# Minibinder design against a RelE/ParE family toxin

The target is a type II toxin-antitoxin system RelE/ParE family toxin from unclassified Ottowia.

Target sequence: MNSYRVSLAPEAQDDLERLFDFALDAGDEAFAHRVIDTLETAFQLLRTLPYSCRKAANGALGPLWRELVIPVGSTGYVALFRIVPPEHVQILALRHQRESDYR

Starting binder: PRRPIVMEGPLTPAKVRVGELALQLQRVPPGSPEAERLHREKRELLKGEPSPLRQWAAERLAERAAQ

This is the structural model for those sequences.
């Protein structure tokens, strides 16, 4: 079974801190932990299936730059990552998904 | 000087199943009964498992309390 090592680049760790602090301040500790659990679940997918995620910038950055959409309730997060063959995924940024309008 | 966050090491069957659940969750409406069932299964599989993100979160909470 192929597996990838998944790491957060320093700027992605800054993003995680900002998002976690926001979740604590806007909600509570329980909500912030739910965000962490949701991110961990999403990152486990990157351990095995990073190529299943959509290409970043509609492919403009090539086939190794990908985005993972991470739903949480009625909103979510997006992780920008790059695949570094043969066994590494580097998460480069985390952000709130732009608000999703009613569809 | 902060600790890097890295998810590595052998994939346990529980971790593999969690990855499969993450893929399924992308295909169901958020908040739906199916999504809730998948979230419950995920939480049970991860109960007691080590987690670099949960360790980071615990450290961040301690950091904020000390400020």
């Amino acid at each position: 079974m192929n597996s990838y090592r998944v790491s957060l680049a320093p700027e992605a760790q800054d993003d995680l801190e900002r998002l976690f602090d926001f979740a604590l301040d806007a909600g509570d500790e329980a909500f912030a932990h739910r965000v962490i659990d949701t991110l961990e679940t999403a990152f486990q997918l990157l351990r095995t299936l990073p190529y299943s995620c959509r290409k970043a910038a509609n492919g403009a950055l090539g086939p190794l730059w990908r985005e993972l959409v991470i739903p949480v309730g009625s909103t979510g997060y997006v992780a920008l990552f790059r695949i570094v063959p043969p066994e590494h995924v580097q998460i480069l940024a985390l952000r709130h998904q732009r608000e999703s309008d009613y569809r | 000087p902060r600790r890097p966050i890295v998810m590595e090491g052998p994939l346990t069957p529980a971790k593999v199943r969690v990855g499969e659940l993450a893929l399924q969750l992308q295909r169901v409406p958020p908040g739906s009964p199916e999504a809730e069932r998948l979230h419950r299964e995920k939480r049970e599989l991860l109960k007691g498992e080590p987690s670099p993100l949960r360790q980071w979160a615990a450290e961040r909470l301690a950091e904020r309390a000390a400020q």

All structures and binding effects described here are predicted by computation, and none has been measured.

## Candidate 1: L46K

L46, in the binder's second helix, only grazes target E40 and T41. Replacing it with lysine is predicted to be deleterious. K46 forms a salt bridge with target E40 and a hydrogen bond to the backbone of D37, but these may not repay the cost of partly burying a charge.

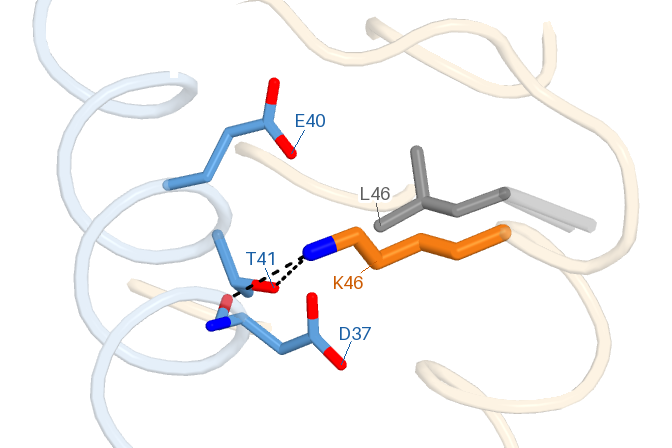
L46K beside target D37, E40 and T41, with the old side chain in gray, the new one in orange and target residues in blue. In every panel, a dashed line is a polar contact in that particular model; the text counts only contacts that most of the models share.

## Candidate 2: M7F

M7, on the binder's strand, makes a backbone hydrogen bond with target V6 and rests against F43 and Q44. The edit is predicted to be neutral. F7 keeps these contacts and adds packing with target V6, E40 and R47, while binder R54 loses its salt bridge with E40, possibly offsetting the gain.

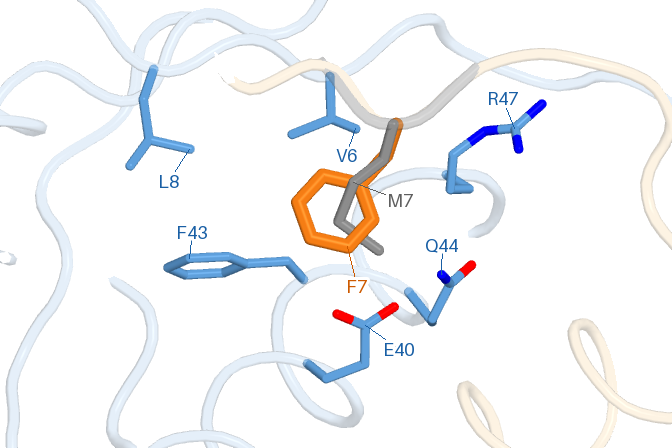
M7F among target V6, L8, E40, F43, Q44 and R47.

## Candidate 3: K15Q

K15, in the binder's first helix, lies against target Q44. Glutamine here is predicted to stabilize the complex, and this candidate becomes the current lead. Q15 keeps the packing and hydrogen-bonds to Q44 through its backbone, while binder M7, L46 and L53 gain contacts. Removing a positive charge near target R47 may help the surfaces settle together.

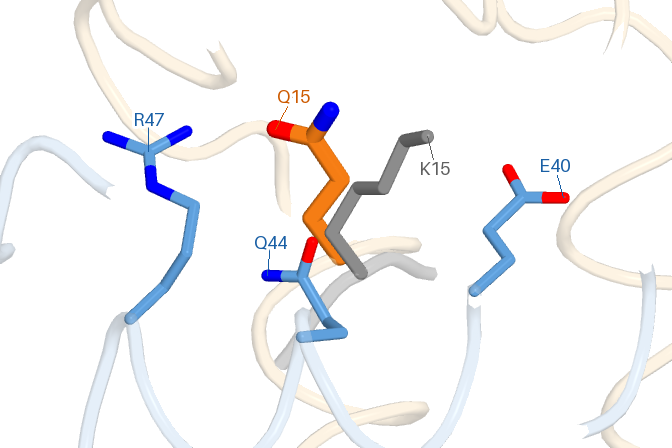
K15Q with target E40, Q44 and R47.

## Candidate 4: G19W and K42T

Binder G19, in the first helix, skims target Q44, L45 and T48; K42, in the second, touches and hydrogen-bonds to target T41. Together the edits are predicted to be neutral. W19 contacts target M1, T48 and L49 and hydrogen-bonds to T48, while T42 keeps only the packing. Binder Q15 and V18 lose their packing with Q44, so the bulky ring may simply trade one patch for another.

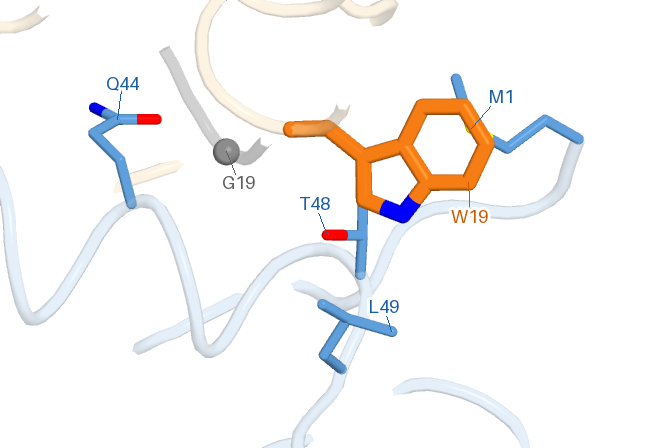
G19W near target M1, Q44, T48 and L49.

## Candidate 5: Q26I and S51R

Binder Q26, in the first helix, hydrogen-bonds to the backbone of target V69, and loop residue S51 to target E40. Predicted binding is essentially unchanged. R51 forms salt bridges with target D37 and E40, but I26 cannot make the side-chain hydrogen bond and retains only faint contact. The effects may cancel.

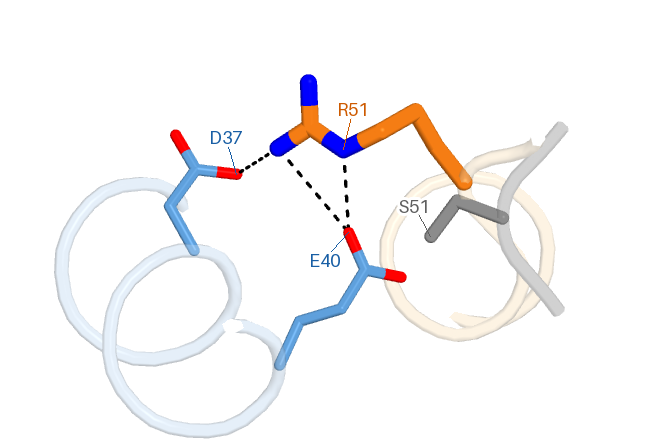
S51R beside target D37 and E40.

## Candidate 6: V18T and W56M

Binder V18, in the first helix, touches target Q44; W56, in the third, lies across target L16, E17, F20 and I36. This pair is predicted to destabilize the complex. T18 loses Q44, and M56 no longer reaches I36. Methionine probably covers this largely hydrophobic patch less well than a broad ring, although either edit could be responsible.

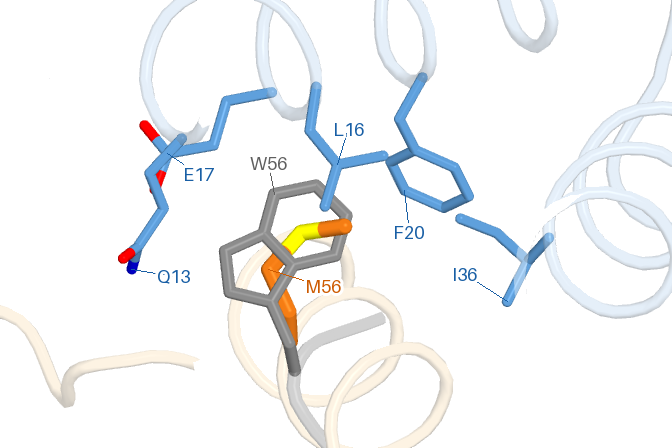
W56M against target Q13, L16, E17, F20 and I36.

## Candidate 7: R54I and R64K

Both arginines sit in the binder's third helix. R54 forms a salt bridge with target E40, while R64 pairs with target D21 and D25 and touches L24. The combination is predicted to be deleterious. K64 preserves its contacts, but I54 merely brushes target I36 and D37, making the lost charge at position 54 the likelier cause.

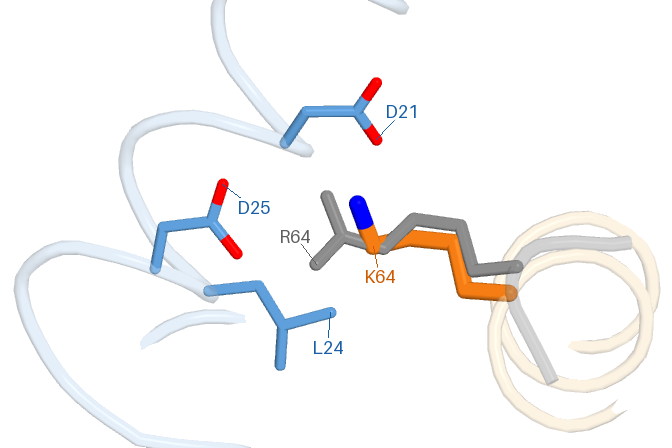
R64K with target D21, L24 and D25.

## Candidate 8: Q15S and R60K

Binder Q15 contacts target Q44. R60, in the third helix, rests on target E17 and F20 and forms salt bridges with E17 and D21. A less stable complex is predicted. S15 hardly reaches Q44, and K60 loses D21. Both replacements are shorter, and lysine lacks arginine's broad charged head, so either could contribute.

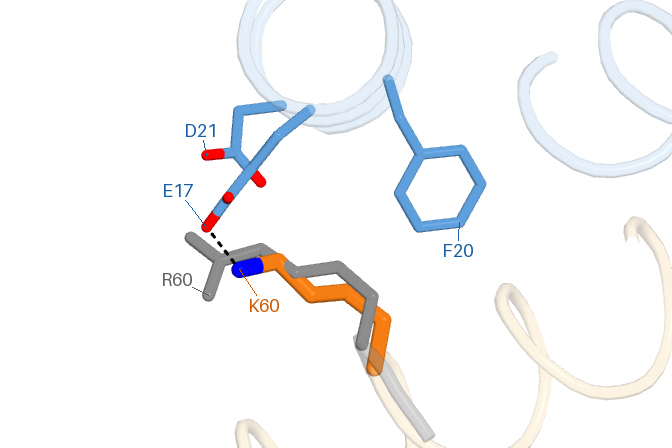
R60K beside target E17, F20 and D21.

## Candidate 9: G9E and A57L

Binder G9, in the loop after the strand, hydrogen-bonds through its backbone to target R47; A57, in the third helix, sits against target F20 and I36. The edits are predicted to be strongly deleterious. Both positions keep their contacts, so these do not explain the drop. The loop may need glycine's flexibility, or leucine may crowd a space suited to alanine.

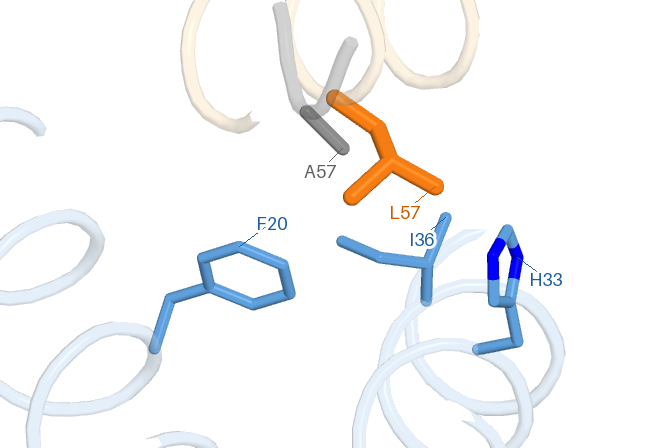
A57L near target F20, H33 and I36.

## Candidate 10: E36R

E36, in the binder's second helix, has no lasting contact with the target. Reversing its charge is predicted to be neutral. R36 also stays clear of the interface, which probably explains the tolerance.

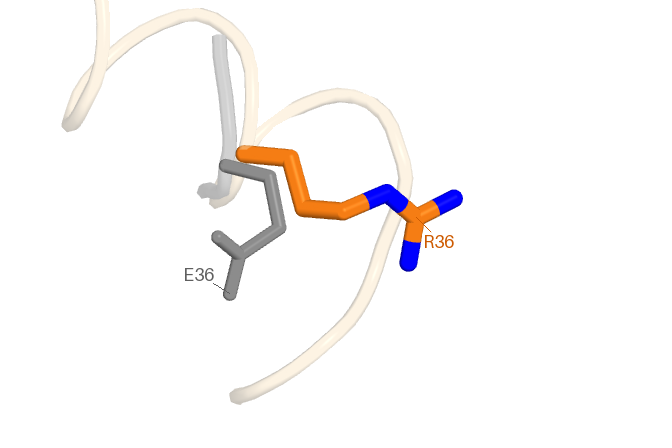
E36R, with no target residue close enough to draw.

## Candidate 11: L23N

L23, in the binder's first helix, touches target L49. Asparagine is predicted to leave stability about the same. N23 still meets L49, suggesting that this contact does not require a hydrophobic side chain.

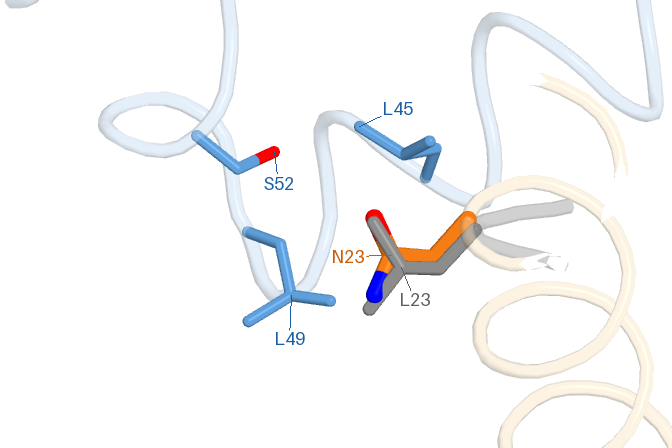
L23N with target L45, L49 and S52.

## Candidate 12: R64K

Binder R64 pairs with target D21 and D25 and touches L24. On its own, the edit is predicted to be neutral. K64 keeps D21 and L24 but loses D25, apparently at little cost. This strengthens the case against R54I in candidate 7.

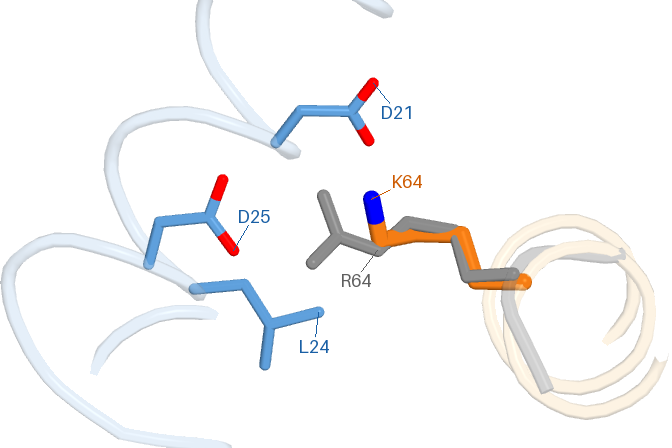
R64K alongside target D21, L24 and D25.

## Candidate 13: I5Y and R54Y

I5, on the binder's strand, touches target L8 and Q13 and uses its backbone to hydrogen-bond to both. Binder R54 pairs with target E40. The two tyrosines are predicted to destabilize the complex severely. Y5 loses the hydrogen bond to Q13, and Y54 exchanges the salt bridge for packing with target I36, D37 and E40 and a hydrogen bond to D37. Strand distortion, the lost charge or both may be responsible.

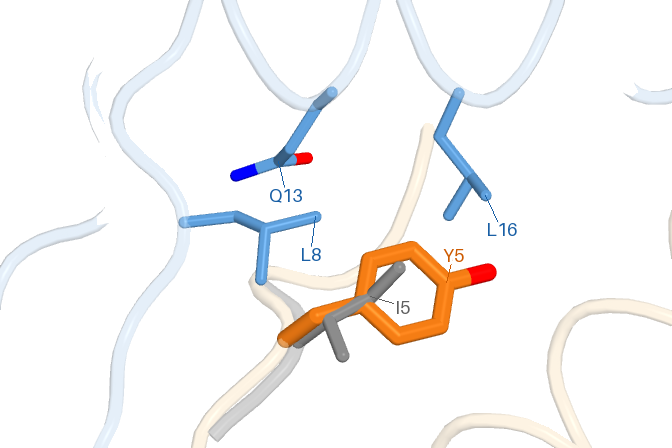
I5Y beside target L8, Q13 and L16.

## Candidate 14: I5S and G9E

Binder I5 holds target L8 and Q13, and G9 hydrogen-bonds to target R47. These edits are predicted to be highly deleterious. Neither new residue keeps a lasting contact, and binder R2 and R3 lose their bonds to target P10, Q13 and D14. The N-terminal segment appears to come loose, perhaps because serine offers little hydrophobic anchoring. G9E features in both this large drop and that of candidate 9, though never alone.

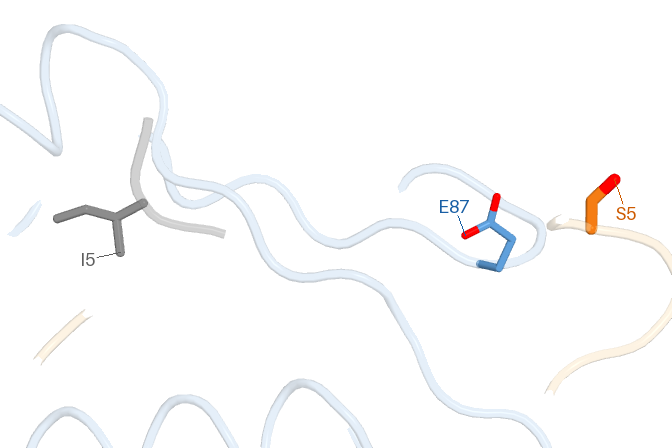
I5S near target E87, with the old binder overlaid on the new pose.

## Candidate 15: E8D and K42M

Binder loop residue E8 lies against target R5, and K42 touches and hydrogen-bonds to target T41. The pair is predicted to be beneficial, and both edits join the current lead. D8 stays against R5, M42 keeps the packing without the hydrogen bond, and binder L46 now meets T41. A long, uncharged side chain may suit position 42, where the shorter threonine came with no gain, but the edits' shares cannot be separated.

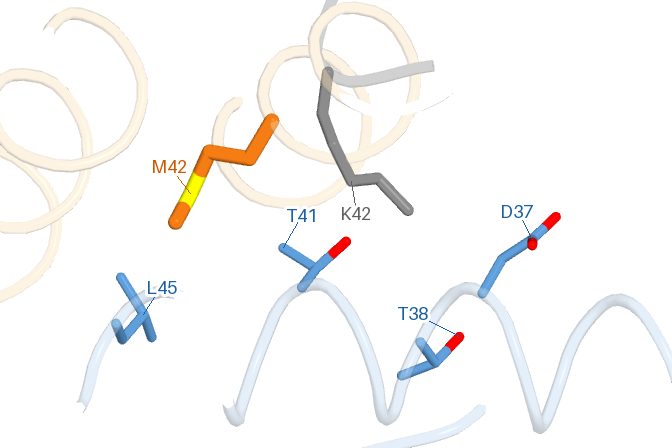
K42M among target D37, T38, T41 and L45.

## Candidate 16: R2L and L11E

Both are binder loop residues. R2 hydrogen-bonds to the backbone of target P10, touches Q13 and forms a salt bridge with D14; L11 contacts target S3 and R47. The prediction is a destabilized complex. L2 loses its hold on the target, and E11 retains only packing with R47, without a salt bridge. Losing R2's polar bonds is a plausible cause, though L11E may contribute.

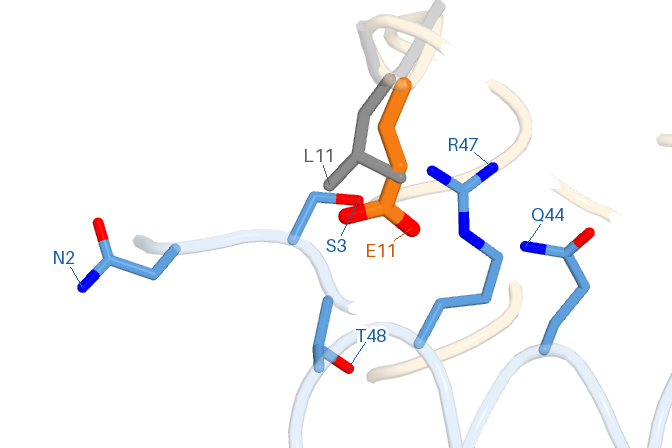
L11E near target N2, S3, Q44, R47 and T48.

## Candidate 17: H39F and R43S

In the binder's second helix, H39 grazes target T41 and R43 leans against it. These edits are predicted to stabilize the complex, and the current lead takes on both. F39 covers target T38, T41 and A42, while S43 hydrogen-bonds to T41. A hydrophobic ring beside a small hydroxyl probably fits these short target side chains better, although neither edit is tested alone.

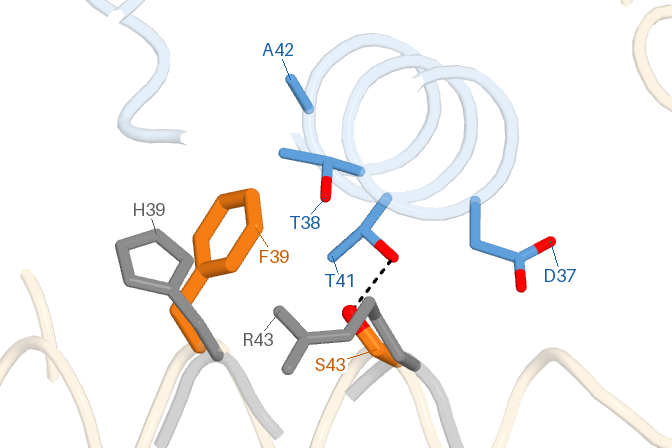
H39F and R43S against target D37, T38, T41 and A42.

## The final design

Candidate 17 is the best overall, carrying E8D, K15Q, H39F, K42M and R43S. It is predicted to bind far better than the starting design, with a confidently modelled interface.

Final binder: PRRPIVMDGPLTPAQVRVGELALQLQRVPPGSPEAERLFREMSELLKGEPSPLRQWAAERLAERAAQ

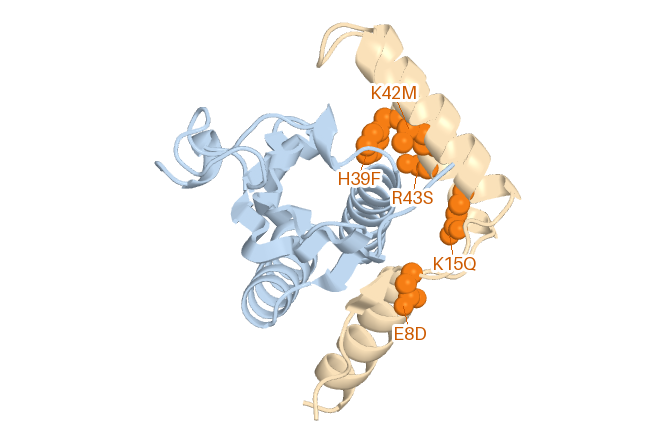
The final complex, with the target in pale blue, the binder in pale orange and side chains that differ from the start as orange spheres.

## What the predictions favor

At the binder's N-terminus, the predictions favor backbone pairing of I5 and M7 with target L8 and V6, supported by R2 at target D14 and D8 at R5. Position 7 accepts methionine or phenylalanine. Isoleucine at 5 and glycine at 9 are best kept, since every candidate changing either shows a large predicted loss, albeit alongside another edit.

Around target T41 and Q44, uncharged binder residues are favored: glutamine at 15, hydrophobic F39, M42 and L46, and a small hydrogen-bonding serine at 43. Lysine at 46 is disfavored despite its salt bridge.

The binder's third helix presents hydrophobic L53, W56, A57 and L61 to the target surface spanning F20, I36 and F43, while R60 and an arginine or lysine at 64 meet the acidic edge around D21. Paired edits argue against shrinking W56 or R60, enlarging A57 or removing the charge of R54, although R54 makes no lasting contact in the final model. Binder positions 23 and 36 appear tolerant, and extra contacts alone do not reliably improve predicted binding.